A surface that mixes charged groups with nonpolar patches poses a double problem: a binder has to cover it closely while compensating the polar groups that it cuts off from water. The site studied here, on an AsnC/Lrp family transcriptional regulator from Paracoccaceae, spread such a mixture across helices, strands and loops. The binder was an antibody Fv. All structures, and all shifts in binding, came from computation rather than experiment.

Target sequence: MRCVFVQFRCQPGKTYEVADAIYAREVVSELYSTSGDYDLIAKVYIPEEADVGHWLTGALFDIPGISRTLTTMTFKAF

Starting design: VH: QVQLVQSGAEVKKPGASVKVSCKAFGYIYPFQRIHWVRQAPGQGLEWVGWIRPDTGKTNYAQKFQGRVTMTRDTSISTAYMELSRLRSDDTAVYYCARPDGETPYLAIWGQGTMVTVSS VL: DIQMTQSPSSVSASVGDRVTIACRASESIHKLLNWYQQRPGKAPQLLIYAASNLQSGVPSRFSGSGSGTDFTLTINSLQPEDFATYYCQQDYYISRTFGGGTKLEIK

Backbone model:
Amino acid sequence: MRCVFVQFRCQPGKTYEVADAIYAREVVSELYSTSGDYDLIAKVYIPEEADVGHWLTGALFDIPGISRTLTTMTFKAF
Amino acid sequence: QVQLVQSGAEVKKPGASVKVSCKAFGYIYPFQRIHWVRQAPGQGLEWVGWIRPDTGKTNYAQKFQGRVTMTRDTSISTAYMELSRLRSDDTAVYYCARPDGETPYLAIWGQGTMVTVSS
Amino acid sequence: DIQMTQSPSSVSASVGDRVTIACRASESIHKLLNWYQQRPGKAPQLLIYAASNLQSGVPSRFSGSGSGTDFTLTINSLQPEDFATYYCQQDYYISRTFGGGTKLEIK
Repeated sequence: MRCVFVQFRCQPGKTYEVADAIYAREVVSELYSTSGDYDLIAKVYIPEEADVGHWLTGALFDIPGISRTLTTMTFKAF
Repeated sequence: QVQLVQSGAEVKKPGASVKVSCKAFGYIYPFQRIHWVRQAPGQGLEWVGWIRPDTGKTNYAQKFQGRVTMTRDTSISTAYMELSRLRSDDTAVYYCARPDGETPYLAIWGQGTMVTVSS
Repeated sequence: DIQMTQSPSSVSASVGDRVTIACRASESIHKLLNWYQQRPGKAPQLLIYAASNLQSGVPSRFSGSGSGTDFTLTINSLQPEDFATYYCQQDYYISRTFGGGTKLEIK
């Protein structure tokens, strides 16, 4: 499994619903509400051989109430 | 590779409780949930609930709320489902299931535990 | 609660046939629909996740499609090992509702 961080901007009033739906996917070990341009950040596990963009779209990005996403790839854990 | 091994068959009387175990072998992600699914003889699959092993957090189907308790012992990689105030219509095979780490969906299933509730 | 309706409840077919099984959700579940195969006396096995993605090791004769409320499982060129019961299952909501199943029998 490969680890990435995904930030979600949610439509007004939808953040709690979106967080619950993201949590239900069982691909997220940690999920937090955040300040700034985005409302949520998730630590997401993706299969090593998967196309990251395609996989995220199928697993997470079709959840209603998401208006924007930012995916941050990782290289080394300290 | 992950394998789930469940406890043996149980015969219970109405009003009793049953506790089924599900031991995991192999590598698991502790944030991935152990799901419990039952199947009455000749019937379809019915989701009972899940437990997240790292936190102990649970979620139960509304039908079972108040009668089911899911727990785990992380030191022996074992999840438990206890169903109380048993009725004859609780007679079923009870499965545990979890993701295999490659997909987020229920790819790994235990062999099932038959629970028979009879007078 | 969301209801999952499968049709038909059973189907008879021959080796080599093409079989299509339908699943309908009472509310939109987008693409969050899985398909399972259960052979007699065995635990269910995941075939397809997120409507159309084949689980590792599943033969390419299996395919899934649909989104929203209407989904299908298709088996091309039916093999002897494909005679089993098939279940759809949603995981958009916290409850993981299953369909009633479709039994595929040899003609």

The prefixes H: and L: mark the antibody's heavy and light chains, and unprefixed residues belong to the target. Numbering is sequential along each chain.

## Trial 1: L:p.Tyr92Leu

In CDR-L3, L:Tyr92 rested against Pro64 in a target loop. With leucine in its place, predicted affinity was essentially unchanged, and the starting design was retained. The leucine only grazed Ala21, Ala24 and Pro64, while L:Ile94 gained a contact with Ala24 that may have offset the loss of the ring.

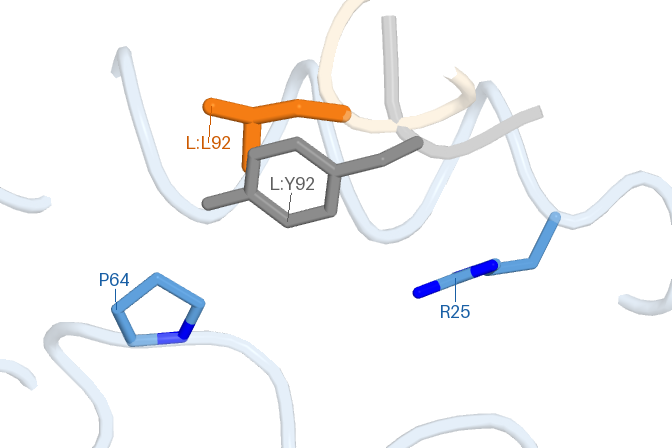
L:p.Tyr92Leu beside Arg25 and Pro64, with the old side chain in gray, the new one in orange and target residues in blue. These views use one predicted model apiece and draw its polar contacts as dashes; only those that persist from model to model count as bonds in the text.

## Trial 2: L:p.Asn53Asp

This change put a negative charge in CDR-L2, where L:Asn53 had no consistent contact with the target. The modelled interface neither improved nor deteriorated, so asparagine stayed. Aspartate found no partner either, which probably explains the indifference.

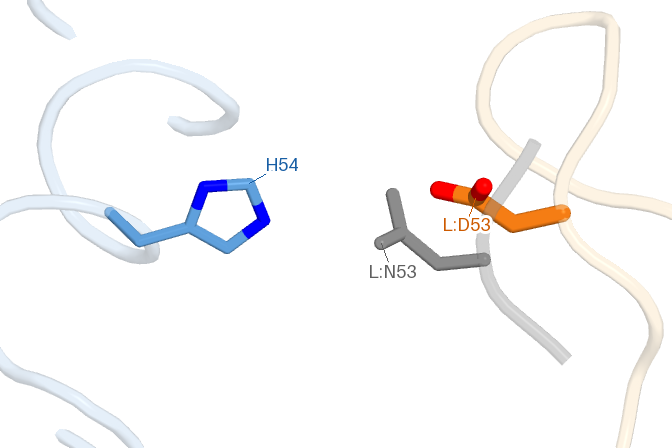
L:p.Asn53Asp, shown with His54 of the target.

## Trial 3: H:p.Arg33Leu

Leucine replaced a heavily engaged residue of CDR-H1. H:Arg33 lay against Tyr23 and Glu26, hydrogen-bonded to the backbone of Tyr23, and held Glu26 through both a salt bridge and a hydrogen bond from its own backbone. Predicted affinity decreased, and the change was dropped. The variant could not be placed reliably on the target, so contacts offered no explanation. Possibly the branched side chain took up scarce room without supplying arginine's polar bonds.

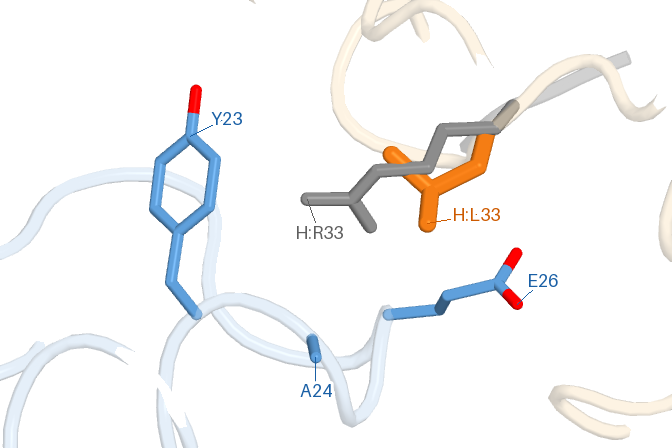
H:p.Arg33Leu with Tyr23, Ala24 and Glu26.

## Trial 4: H:p.Arg33Glu

The same arginine, paired with Glu26 and lying on Tyr23, next became glutamate. This was predicted to weaken binding and was not kept. Again no dependable binding geometry emerged, although repulsion between the new carboxylate and Glu26 was a plausible cause.

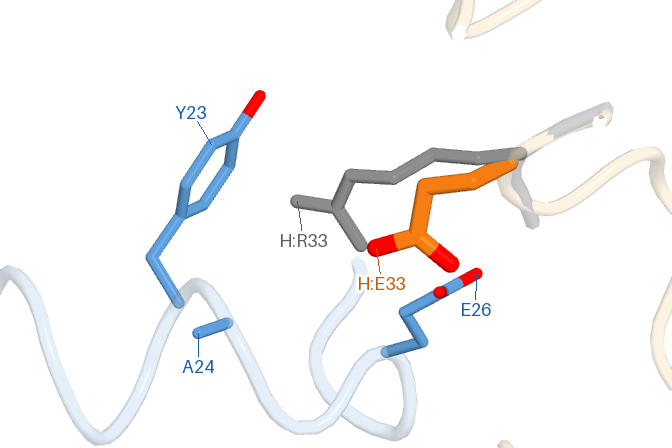
H:p.Arg33Glu, with the variant superimposed on the earlier design's pose, near Tyr23, Ala24 and Glu26.

## Trial 5: H:p.Tyr29Met

H:Tyr29 of CDR-H1, which touched Met1, was exchanged for methionine. Predicted affinity held level, and tyrosine remained. The methionine leaned on Tyr45 instead, apparently trading one nonpolar contact for another of similar worth.

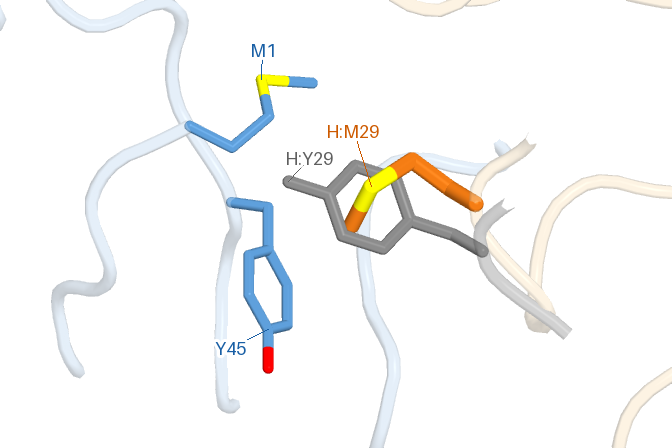
H:p.Tyr29Met with Met1 and Tyr45.

## Trial 6: L:p.Tyr92Gln

Glutamine brought a polar amide to the position where L:Tyr92 met Pro64. The change was predicted to leave binding much as it was and was set aside. Glutamine merely brushed Ala21, suggesting that the ring's contact with Pro64 contributed little in this design.

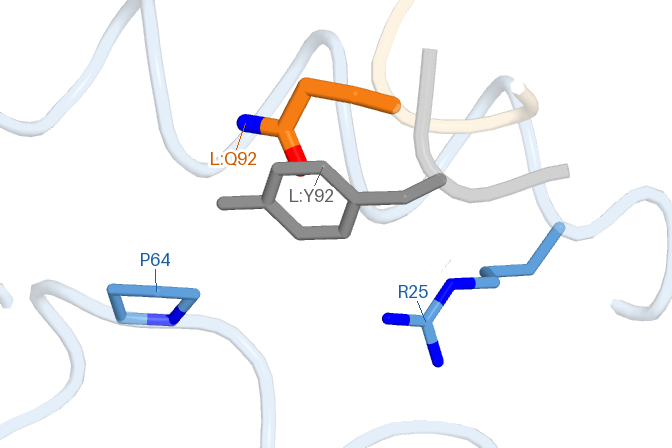
L:p.Tyr92Gln with Arg25 and Pro64.

## Trial 7: H:p.Arg33Gly

Glycine removed the H:Arg33 side chain, which had bonded to Tyr23 and formed a salt bridge with Glu26. Predicted affinity increased, and this became the best design so far. H:Gly33 kept the hydrogen bond from its backbone to Glu26. Meanwhile H:Trp50 settled against Glu26, and H:Arg52 gained contact with Tyr23 and a hydrogen bond to the backbone of Val28. The likely benefit was room for these neighbours, which neither leucine nor glutamate would have left. Glu26 also had another positive partner in L:Arg96, perhaps making the lost salt bridge expendable.

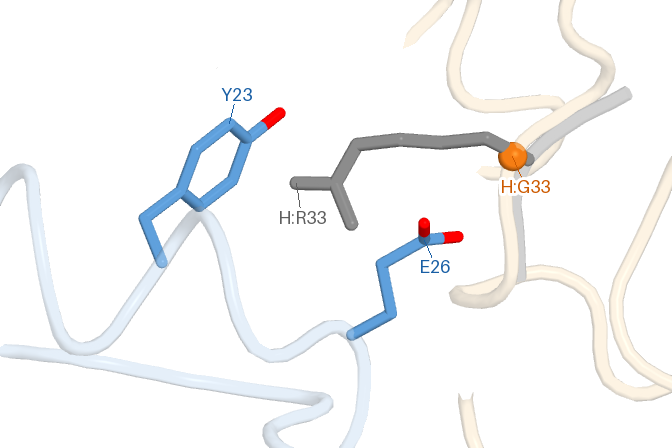
H:p.Arg33Gly with Tyr23 and Glu26.

## Trial 8: H:p.Phe31Val

Valine replaced H:Phe31, whose ring in CDR-H1 spanned Glu26, Val27, Val28, Ser29 and Tyr45. The modelled interface deteriorated, so phenylalanine was kept. Valine reached only the strand residues Ser29 and Tyr45 and was probably too short to cover the adjoining loop.

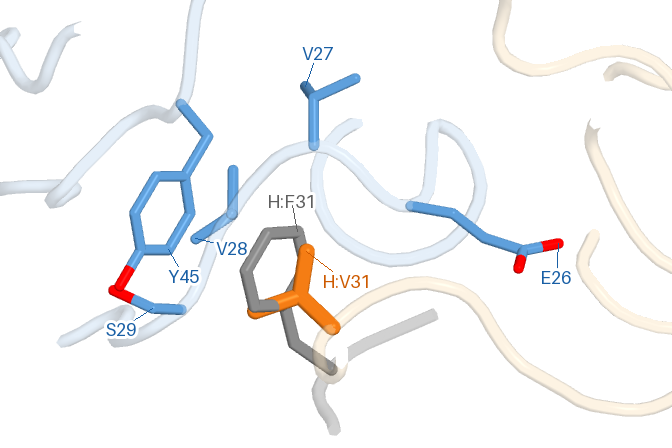
H:p.Phe31Val with Glu26, Val27, Val28, Ser29 and Tyr45.

## Trial 9: L:p.Tyr92Thr

By now L:Tyr92 both touched Pro64 and hydrogen-bonded through its backbone to Arg25. Substituting threonine was predicted to weaken binding, and the change was discarded. Threonine made no lasting contact with the target. Its short side chain, branched close to the backbone, may have lacked the necessary reach or altered the loop's shape.

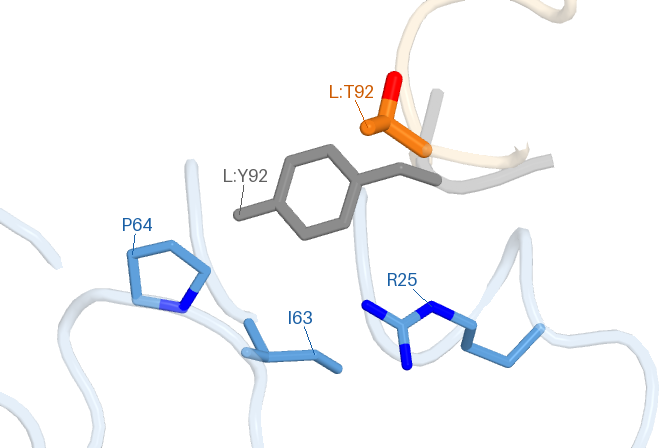
L:p.Tyr92Thr with Arg25, Ile63 and Pro64.

## Trial 10: H:p.Glu102Leu

In CDR-H3, leucine took the place of H:Glu102, which only skimmed Met1 and Pro47. Predicted affinity increased greatly, and the change was carried forward. H:Leu102 nestled among Met1, Tyr45, Ile46 and Pro47. This largely nonpolar patch presumably welcomed a hydrocarbon side chain, whereas a carboxylate would have had to shed water for little return. The gain came even though L:Arg96 now lay near Arg25, another positive charge.

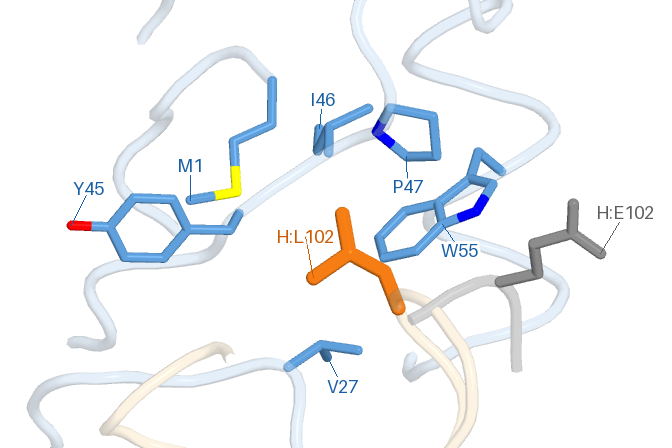
H:p.Glu102Leu, with the old binder superimposed on the new pose, among Met1, Val27, Tyr45, Ile46, Pro47 and Trp55.

## Trial 11: L:p.Tyr92Leu

The change of trial 1 was repeated in the best design so far, where L:Tyr92 contacted Ala21 and Pro64. The modelled interface improved, and leucine was adopted. It made only glancing contacts with Ala21, Ala24, Arg25 and Pro64, which did not explain the result. Elsewhere, however, L:Tyr93 met Glu17, H:Leu102 reached Val27 and H:Trp50 hydrogen-bonded to Glu26. The smaller side chain may have allowed the Fv to settle differently once the heavy chain had been altered.

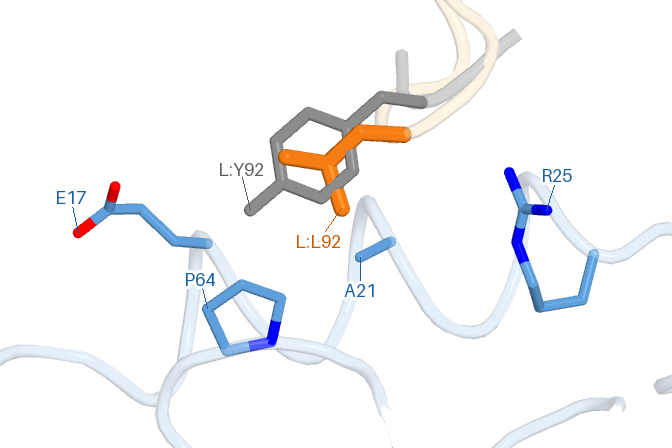
L:p.Tyr92Leu with Glu17, Ala21, Arg25 and Pro64.

## Trial 12: L:p.Leu32Phe

L:Leu32 of CDR-L1 lay against Arg25. Phenylalanine there was predicted to strengthen binding and joined the best design so far. The ring preserved that contact and extended to Asp62 and Ile63. Its broader coverage probably outweighed the accompanying loss of the hydrogen bond between H:Trp50 and Glu26.

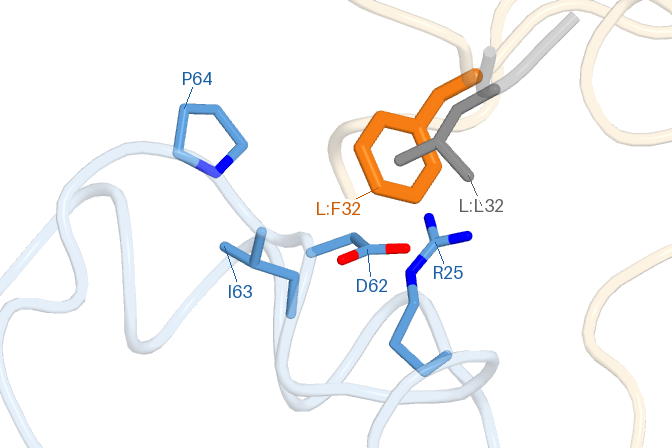
L:p.Leu32Phe with Arg25, Asp62, Ile63 and Pro64.

## Trial 13: H:p.Lys57Asn

Asparagine replaced H:Lys57, a CDR-H2 residue in marginal contact with Tyr23. No appreciable shift in predicted affinity followed, and lysine stayed. The asparagine did not engage the target, consistent with a peripheral position.

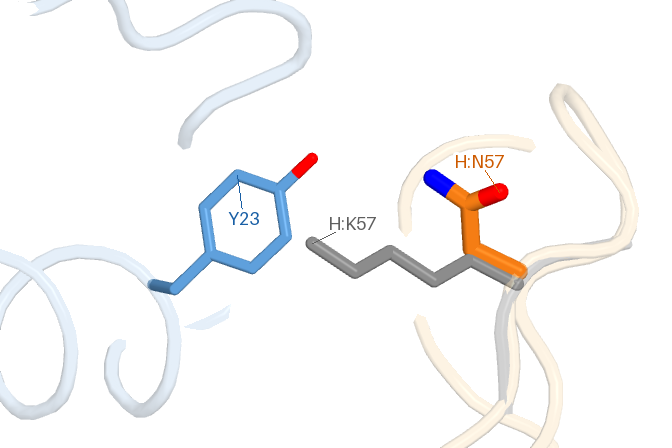
H:p.Lys57Asn with Tyr23.

## Trial 14: H:p.Trp50Lys

H:Trp50, whose ring in CDR-H2 flanked Glu26, became lysine. The modelled interface was about as good as before, so tryptophan was retained. Lysine formed a salt bridge with Glu26, but H:Phe31 lost touch with Val28, and H:Arg52 lost both its Tyr23 contact and its bond to the Val28 backbone. The new charge pair and these losses seemed to cancel.

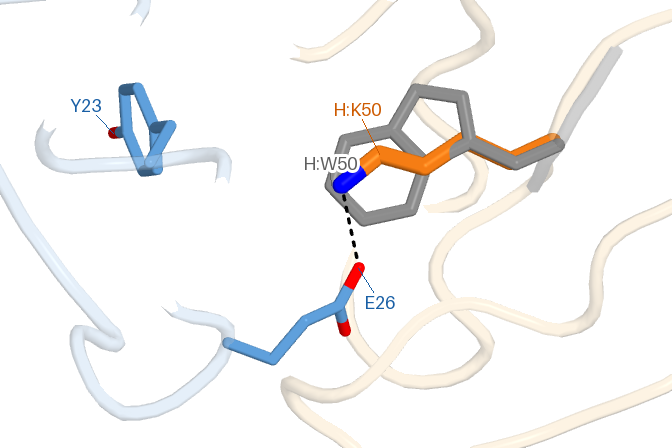
H:p.Trp50Lys with Tyr23 and Glu26.

## Trial 15: H:p.Leu102Asp

Aspartate was substituted for H:Leu102, which sat among Met1, Val27, Tyr45, Ile46 and Pro47. Predicted affinity decreased, and leucine was kept. Like the original glutamate, aspartate scarcely reached Met1 and Pro47. Because it resembles leucine in shape, the result pointed to its charge as the mismatch with this patch.

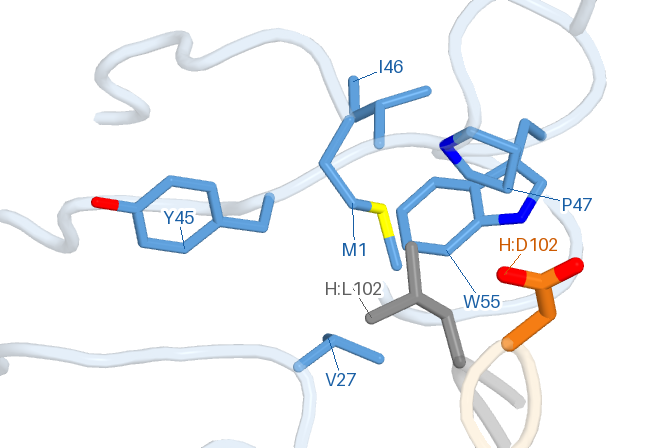
H:p.Leu102Asp with Met1, Val27, Tyr45, Ile46, Pro47 and Trp55.

## The resulting design

The best design overall carried H:p.Arg33Gly + H:p.Glu102Leu + L:p.Leu32Phe + L:p.Tyr92Leu. Its predicted affinity was far above that of the starting design, and its interface was modelled with confidence.

Final design: VH: QVQLVQSGAEVKKPGASVKVSCKAFGYIYPFQGIHWVRQAPGQGLEWVGWIRPDTGKTNYAQKFQGRVTMTRDTSISTAYMELSRLRSDDTAVYYCARPDGLTPYLAIWGQGTMVTVSS VL: DIQMTQSPSSVSASVGDRVTIACRASESIHKFLNWYQQRPGKAPQLLIYAASNLQSGVPSRFSGSGSGTDFTLTINSLQPEDFATYYCQQDLYISRTFGGGTKLEIK

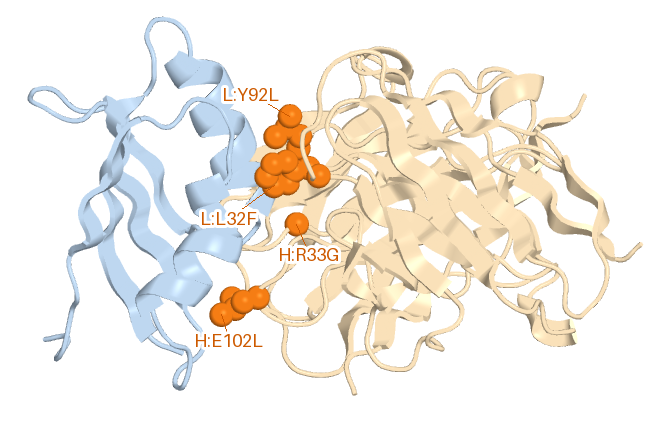
The whole final complex, with the target in pale blue, the binder in pale orange and the side chains that differ from the start as orange spheres.

The predictions favored a binder that surrounded Glu26 without crowding it. H:Gly33 offered a backbone hydrogen bond, H:His35 another hydrogen bond and L:Arg96 a salt bridge, with H:Trp50 and H:Pro99 alongside. Nearby, H:Arg52 bonded to the backbone of Val28 and Ser29. Salt bridges also joined L:Asp91 to Arg25 and L:Lys31 to Asp62, although no trial tested them.

Around this polar centre, the predictions favored nonpolar coverage: an aromatic ring at H:31 across Glu26 to Ser29 and Tyr45, leucine at H:102 on the patch around Ile46 and Pro47, and a ring at L:32 over Arg25, Asp62 and Ile63. Leucine was preferred at L:92 only after the heavy-chain changes. For predicted affinity, the choices to avoid were leucine or glutamate at H:33, the short, branched valine at H:31 and threonine at L:92, and an acidic side chain at H:102.